Side-chain replacements in a nanobody against a cyanobacterial hydrolase

The target is a HAD-superfamily hydrolase, subfamily IA, variant 3, from Cyanophyceae.

Target sequence: MGKNRFKLVIFDCDGVLVDSEPIINRIFAETLTEAGFPITHAEVTQKFIGKSLKTCLEIIEASYKKPLPKNFVELCKEREIAPLQQELQPVSGITEILEQITLPKCVASNSSHRHIQMVLKLTGLLDKFDGKLYSANDVSRPKPFPDVYLYAAEQMNTNPEDCAVIEDSVPGVQAAYAAGMTVFGYAHQSDRTALAEVGAKIVFNDMRQLAQLL

Starting nanobody (VHH), numbered sequentially along the chain: QVQLQESGGGLVQAGGSLKLSCTASGLTGRFAIMGWFRQIARKKREFVASIFLKNGTVNYLDSVKGRFIISRDDAKNTLYLQMNSLKPEDTAVYYCAAVGWPLQGKHRKVEDYWGQGTQVTVSS

Modelled complex:
């Protein structure tokens, strides 16, 4: 057990709290293809892992050298609702660990407030955070810049040095590291080295272990 | 008192090149991340490129990937942006940005630094 007592735990949302990325990536690929930008679910997953929606749209427009339809983002968000309602699951072990953690906790995500609230409600996790949800859309720069993590710490009245961050992505670990926070990387075994290389202090693959690490 | 100073902006014809420099001065240890942002008039600053200093990982705005190259000279504390195959849509004020953890008195505090900007104008 580390001897530096944390005063705040900051969770990333997608891939840490909720297992939403396979569903969202499938809908994104289907919607792009119908809009005249042919791409498969596998290609979306490979090309856009860990990137913000804004970044993904920029990549697509540049690759096809044409603009997406003006309503594209709204269409994707509307099409995600039913699949998310039907298929979305919490990350394995997260429900139990959120009950065990006695520290203050909050969420910091590159996604919009609407998305964060929806996915946490669908998985029964929303009430665990008491409205303490922070979005990169409310700050100047998304991950890998530290803005959303610094904002979360400020709103929670906690020094960055006293914050623990749970992240599953390279940009997220980079953001938390740049914020001066301690980062625990949640990873499948194949991603372990990548997270450590960008500043995860510990990399783990079973969410149930988290209480012992804090 | 860390200061970021940009240079190298100017007027260039479409298809041309410019190299931007950003020199960090003041008493500083290490930056965690440095990057370039740009601002077209009356719009929010947009990300252009970044370098993560722990391991050298670079990221680019997709519309500049393959045309722009970010690099750093550690000895000179200088960040560069080589801008090739410039297009009129690249016209903007370019800002250098850095995030670091200076020791200031009692404790380490995360600080965000910006330069004053350098104008790049690409004529058709």
């Amino acid at each position: 057990m580390g001897k530096n007592r944390f005063k705040l735990v900051i969770f990333d949302c997608d891939g840490v709290l909720v297992d939403s990325e396979p569903i969202i990536n499938r809908i994104f690929a289907e919607t792009l293809t119908e809009a005249g930008f042919p791409i498969t679910h596998a290609e979306v997953t490979q090309k856009f892992i860990g990137k913000s929606l804004k970044t993904c749209l920029e990549i697509i427009e540049a690759s096809y050298k044409k603009p997406l339809p003006k309503n594209f983002v709204e269409l994707c968000k509307e099409r995600e609702i039913a699949p998310l309602q039907q298929e979305l699951q919490p990350v394995s072990g997260i429900t139990e660990i959120l009950e065990q953690i006695t520290l203050p906790k909050c969420v910091a995500s590159n996604s919009s407030h609407r998305h964060i609230q929806m996915v946490l409600k669908l998985t029964g996790l929303l009430d665990k955070f008491d409205g303490k949800l922070y979005s990169a859309n409310d700050v100047s720069r998304p991950k890998p810049f530290p803005d959303v993590y610094l904002y979360a710490a400020e709103q929670m009245n906690t020094n960055p040095e006293d914050c623990a961050v749970i992240e599953d992505s390279v940009p997220g670990v980079q953001a938390a590291y740049a914020a001066g926070m301690t980062v625990f990387g949640y990873a499948h075994q194949s991603d372990r080295t990548a997270l450590a290389e960008v500043g995860a202090k510990i990399v783990f693959n079973d969410m149930r272990q988290l209480a012992q690490l804090l | 008192q860390v200061q970021l100073q940009e240079s190298g902006g100017g007027l260039v014809q479409a298809g041309g090149s410019l190299k931007l420099s950003c020199t960090a001065s003041g008493l500083t240890g290490r930056f965690a991340i440095m990057g370039w942002f740009r601002q077209i008039a009356r719009k929010k600053r947009e990300f252009v490129a970044s370098i993560f200093l722990k391991n050298g990982t670079v990221n680019y705005l997709d519309s500049v990937k393959g045309r722009f190259i970010i690099s750093r000279d550690d000895a000179k504390n200088t960040l560069y942006l080589q801008m090739n195959s410039l297009k009129p849509e690249d016209t903007a004020v370019y800002y250098c940005a850095a995030v670091g953890w200076p020791l200031q008195g009692k404790h380490r505090k995360v600080e965000d630094y910006w330069g004053q900007g350098t104008q790049v104008t690409v004529s058709s």

All structures and binding effects here are model predictions, and experiments might show something different.

Trial 1. Computed for F52Y: much weaker binding to the target than the starting design. In CDR2 of the binder, F52 rests against target residues Q174, Y177 and V198, whereas the tyrosine variant cannot be placed reliably on the target. Tyrosine adds only a hydroxyl group, which suggests that this helical patch fits the plain phenyl ring closely. F52 stays.

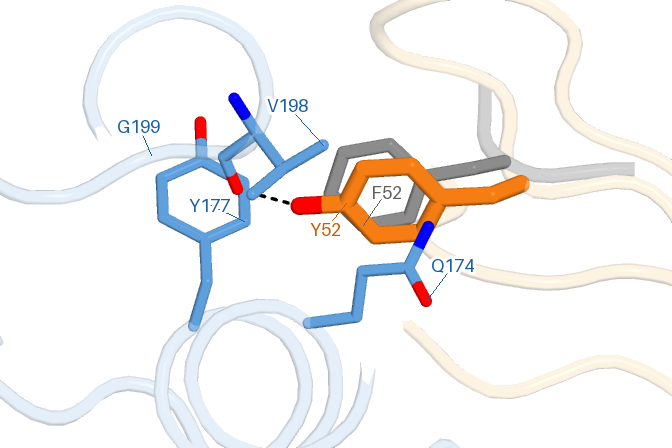
F52Y near target Q174, Y177, V198 and G199, with the old side chain in gray, the new one in orange and the target's residues in blue. Dashes in these pictures mark polar contacts in a single prediction; a bond that most other predictions lack is treated as absent in the text.

Trial 2. According to the prediction, V99M makes the binder far worse at holding the target. V99, in CDR3, lies against target P146, and with methionine the model finds no dependable binding arrangement. A long, flexible side chain may be a poor substitute for the compact, branched valine, even though both are nonpolar. The replacement is dropped.

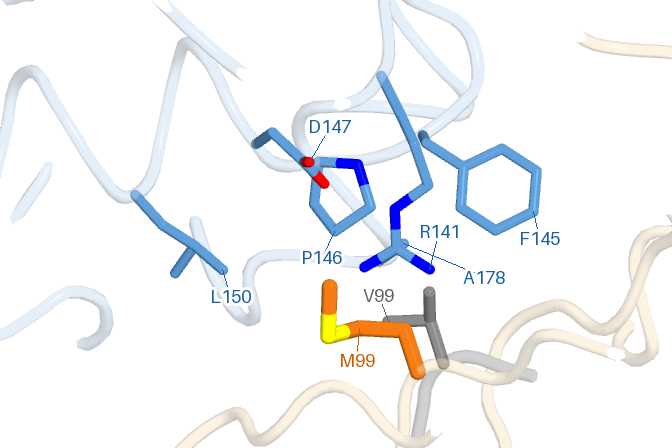
V99M with target R141, F145, P146 and L150.

Trial 3. Predicted binding by the F52T variant trails that of the best design so far, still the starting sequence, by a wide margin. The aromatic ring that meets target Q174, Y177 and V198 is gone, and the position of the binder becomes uncertain. Threonine is probably too short and polar to cover the same surface, so phenylalanine is retained.

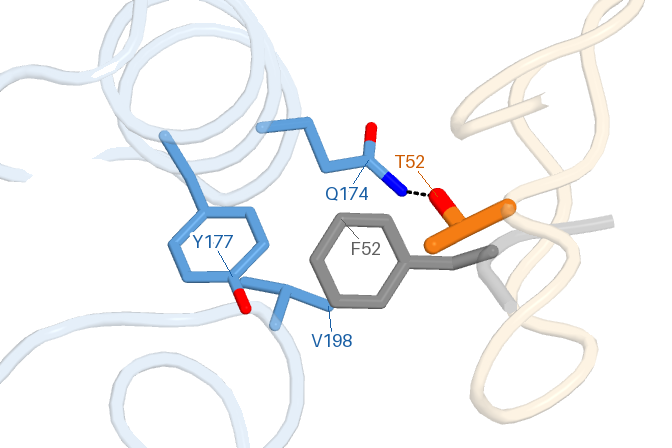
F52T with target Q174, Y177 and V198.

Trial 4. Computed for W101H: essentially unaltered binding to the target. In CDR3, W101 contacts target Y177, A178 and G180 and forms a hydrogen bond to the A178 backbone. Histidine instead forms a hydrogen bond to Y177, while the neighboring binder residue P102 takes up contact with G180. The new interactions appear to compensate for the smaller ring, but they bring no advantage and W101 remains.

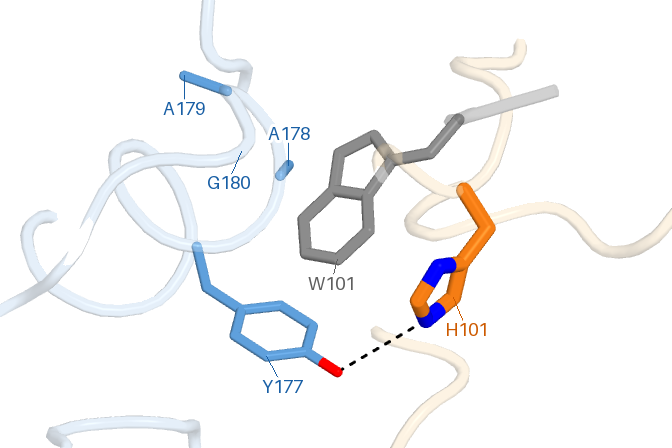
W101H with target Y177, A178, A179 and G180.

Trial 5. According to the prediction, F52W leaves the binder much less able to hold the target. No trustworthy complex emerges to show how tryptophan would meet target Q174, Y177 and V198, and it is not adopted. A hydroxylated ring, a larger ring and a small polar side chain have now each fared badly here. The likely requirement is the particular size and shape of phenylalanine, since aromatic character alone is insufficient.

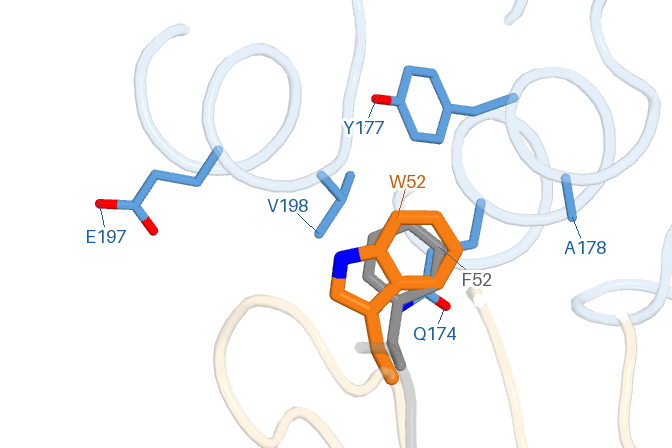
F52W with target Q174, Y177, A178 and V198.

Trial 6. Modelled binding by the S50K variant falls far behind that of the best design so far. The small CDR2 residue S50 sits against F145 in a target loop, and lysine leaves the binding orientation unresolved. There is probably little room for a larger side chain beside this ring, and burying a charge would add to the cost. Serine is kept.

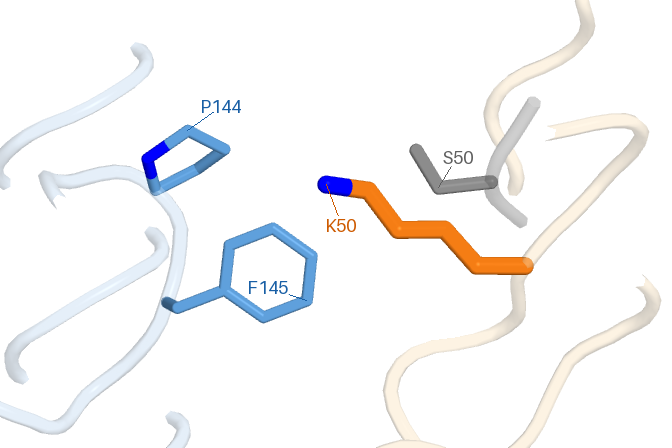
S50K with target P144 and F145.

Trial 7. Computed for K54M: weaker binding to the target. K54, in CDR2, lies along target Y177, V198 and G199, but the methionine variant has no well-defined placement. Methionine offers a similar unbranched chain without the charged tip, so nonpolar contact may be only part of what lysine supplies. The original contacts show no salt bridge that would explain the preference. The replacement is set aside.

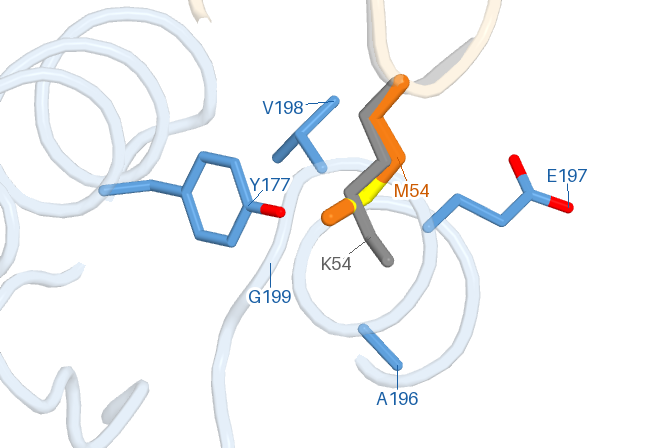
K54M with target Y177, E197, V198 and G199.

Trial 8. According to the prediction, T57R makes the binder no better or worse at holding the target. T57, in CDR2, only grazes target Q174. Arginine reaches target V170, and binder K54 gains contact with target E197. The position evidently has room for a long side chain, but these added contacts yield no clear benefit, and the starting design continues unchanged.

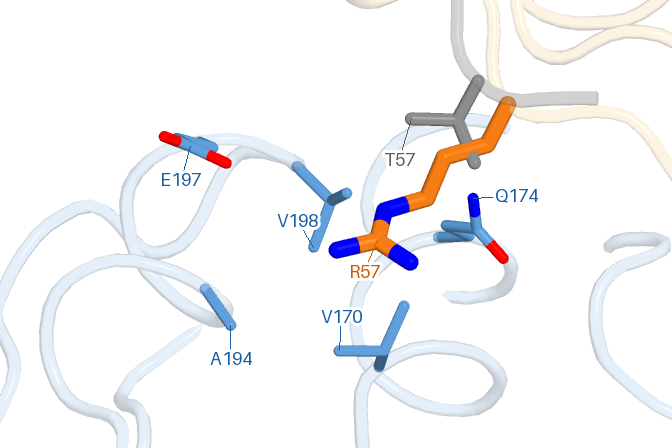
T57R with target V170, Q174, E197 and V198.

Trial 9. Predicted binding by the K54F variant is far poorer than that of the best design so far. The model cannot settle on a complex in which phenylalanine takes over from lysine beside target Y177, V198 and G199. Both hydrophobic replacements at this position lose ground, which suggests that lysine's combination of a flexible chain and a charged end suits the site. K54 is retained.

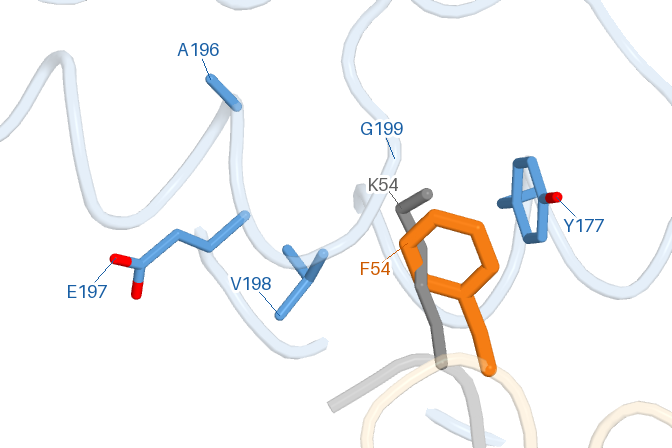
K54F with target Y177, E197, V198 and G199.

Trial 10. Computed for I33T: greatly weakened binding to the target. In CDR1, I33 meets the rings of target P144 and F145, while the threonine variant gives no reliable docking geometry. Threonine preserves the branching but is shorter and carries a hydroxyl group, so it probably covers this nonpolar loop surface less well. Isoleucine stays.

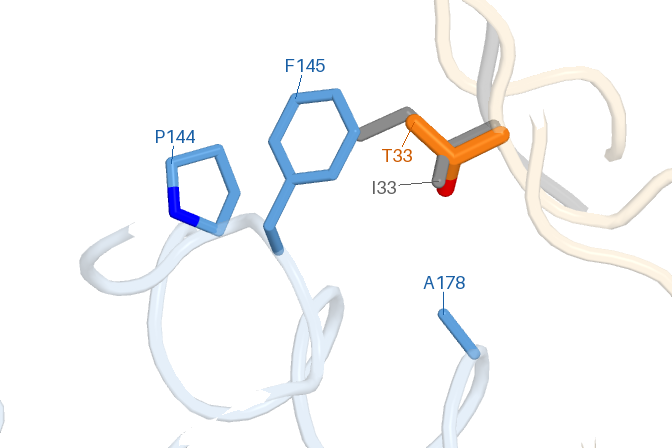
I33T with target P144, F145 and A178.

Trial 11. According to the prediction, T57S makes the binder better at holding the target. Where threonine makes only marginal contact with target Q174, serine forms a hydrogen bond to it. Removing the methyl group may let the hydroxyl turn toward the glutamine amide. The comparison with arginine suggests that a well-placed polar group is worth more here than extra reach. The T57S variant becomes the best design so far.

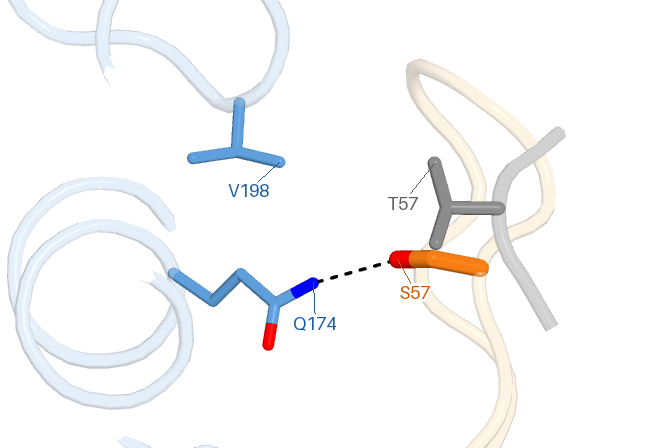
T57S with target Q174 and V198.

Trial 12. Modelled binding by the A32V variant surpasses that of the best design so far. A32, in CDR1, contacts target A178, and valine keeps this contact while extending to Y177. Its added methyl groups plausibly fill spare space against the target helix without introducing a polar group that would need a partner. A32V is carried forward together with T57S.

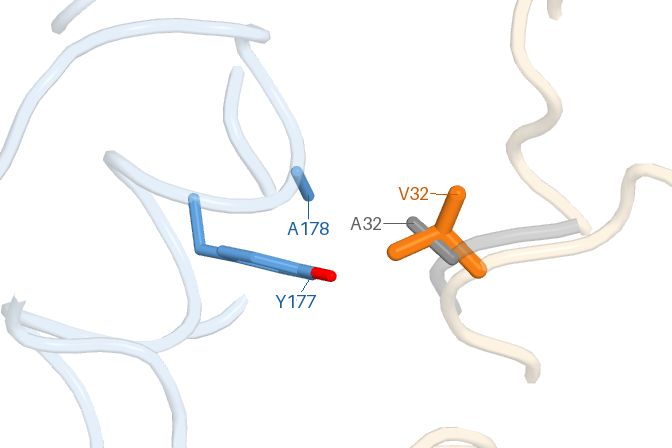
A32V with target Y177 and A178.

Trial 13. Computed for H107R: little or no change in binding to the target. H107, in CDR3, is in slight contact with target E161, and arginine merely brushes P160 and E161, forming no salt bridge despite its positive charge. Elsewhere, binder framework residue K44 gains a hydrogen bond to the backbone of target V139. Proximity to an acidic residue seems insufficient to make arginine useful here, and H107 is kept.

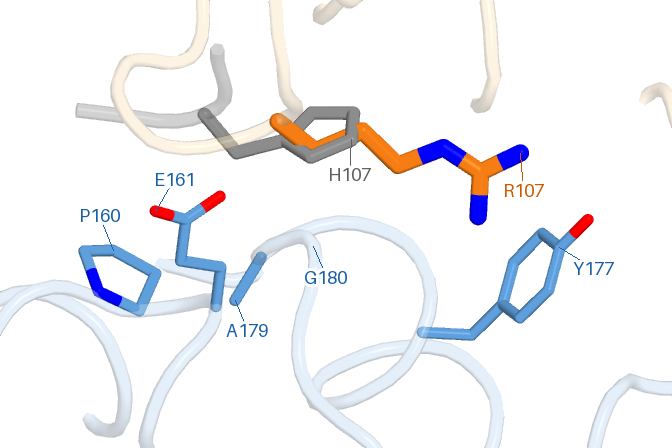
H107R with target P160, E161, Y177 and A179.

Trial 14. According to the prediction, V99P makes the binder much worse at holding the target. In the best design so far V99 contacts target F145 and P146, and proline meets both as well. The differences lie further along CDR3: binder W101 loses target Y177 and binder V110 loses target A179, although binder R108 gains a hydrogen bond to target N159. Proline restricts the backbone and lacks an amide hydrogen, so it may disturb the loop. With the methionine result, this suggests that valine both fits locally and supports the shape of CDR3. V99 remains.

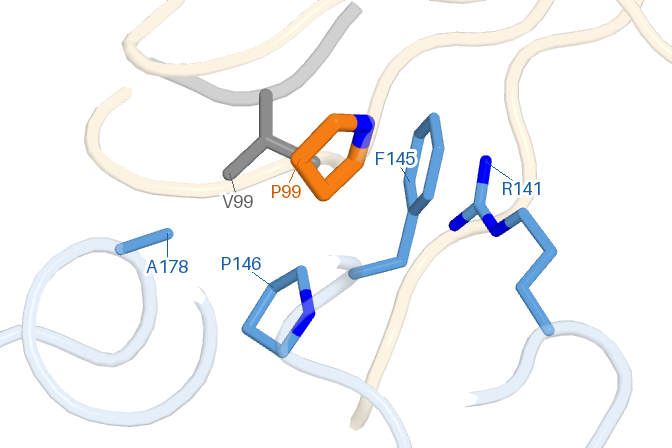
V99P with target R141, F145, P146 and A178.

Trial 15. Predicted binding by the D112G variant exceeds that of the best design so far. D112, in CDR3, forms a salt bridge with target R141, a residue that glycine hardly reaches. In exchange, the backbone of binder Y113 forms a hydrogen bond to R141, binder F37 gains contact with target P142, and binder A97 meets target F145. Removing the side chain may allow this target loop to settle closer to the binder, outweighing the lost charge pair. D112G joins A32V and T57S.

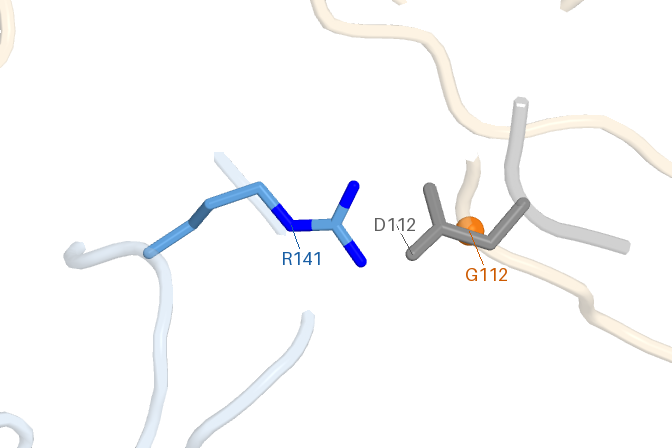
D112G with target R141.

Trial 16. Computed for G35A: a weaker hold on the target. G35, in CDR1, has only glancing contact with target F145, and alanine rests directly against the ring. However, binder I33 and F47 both lose target P144 and binder F37 loses target P142, while I33 gains target A178. The added methyl group appears to displace the target loop, costing more than it contributes. Glycine is retained.

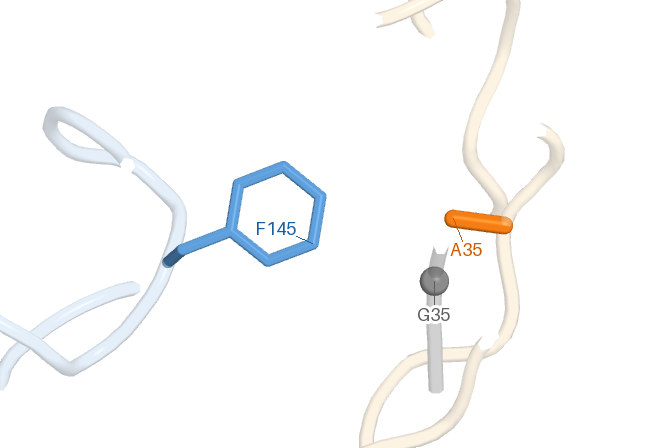
G35A with target F145.

Trial 17. According to the prediction, S50T reduces the binder's ability to hold the target. In the best design so far, S50 lies just within reach of target P144 and F145. Threonine contacts both more fully, but binder F47 loses them, and binder N55 loses its hydrogen bond to the backbone of target E197. A new hydrogen bond from the backbone of binder A98 to target R141 does not make up the difference. As with lysine, extra bulk at this position probably crowds the target loop. S50 stays.

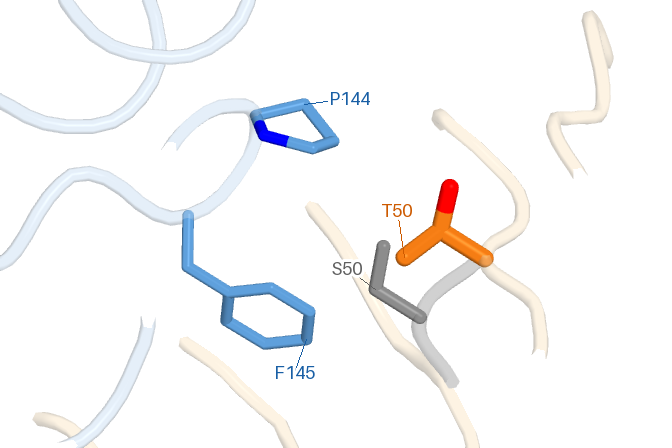
S50T with target P144 and F145.

The best design overall is A32V/T57S/D112G. Its predicted binding is far stronger than that of the starting nanobody, and its interface is modelled with confidence.

Final sequence: QVQLQESGGGLVQAGGSLKLSCTASGLTGRFVIMGWFRQIARKKREFVASIFLKNGSVNYLDSVKGRFIISRDDAKNTLYLQMNSLKPEDTAVYYCAAVGWPLQGKHRKVEGYWGQGTQVTVSS

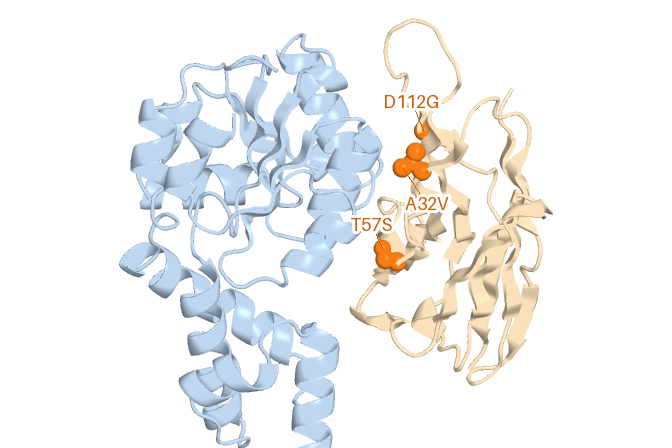
The whole final complex, with the target in pale blue, the binder in pale orange and the side chains that differ from the start as orange spheres.

The predictions favor a binder that engages two main areas of the target. The first, from R141 to P146, is met by binder I33, F37, F47, A97, V99 and W114, a largely nonpolar surface. Isoleucine at 33 and valine at 99 are preferred to the alternatives tried, while glycine at 35 and serine at 50 appear to leave the room that target F145 needs. At 112, glycine is favored over the salt-bridging aspartate, with the backbone of binder Y113 engaging target R141.

The second area is the helical surface around target Q174, Y177, A178 and V198. Here the predictions favor phenylalanine at binder position 52, lysine at 54, a small branched hydrophobe at 32 and serine at 57 for hydrogen bonding to Q174. Position 101 accepts tryptophan or histidine, both rings that can form hydrogen bonds, and the peripheral position 107 accepts histidine or arginine. Binder K44, N55, N59 and V110 also contact the target in the final model, but their individual contributions are untested.

The modelled results argue against changing the ring at 52, making 54 hydrophobic, putting threonine at 33, placing methionine or proline at 99, and enlarging 35 or 50. They favor added bulk only where it extends the interface without displacing the contacts of neighboring residues.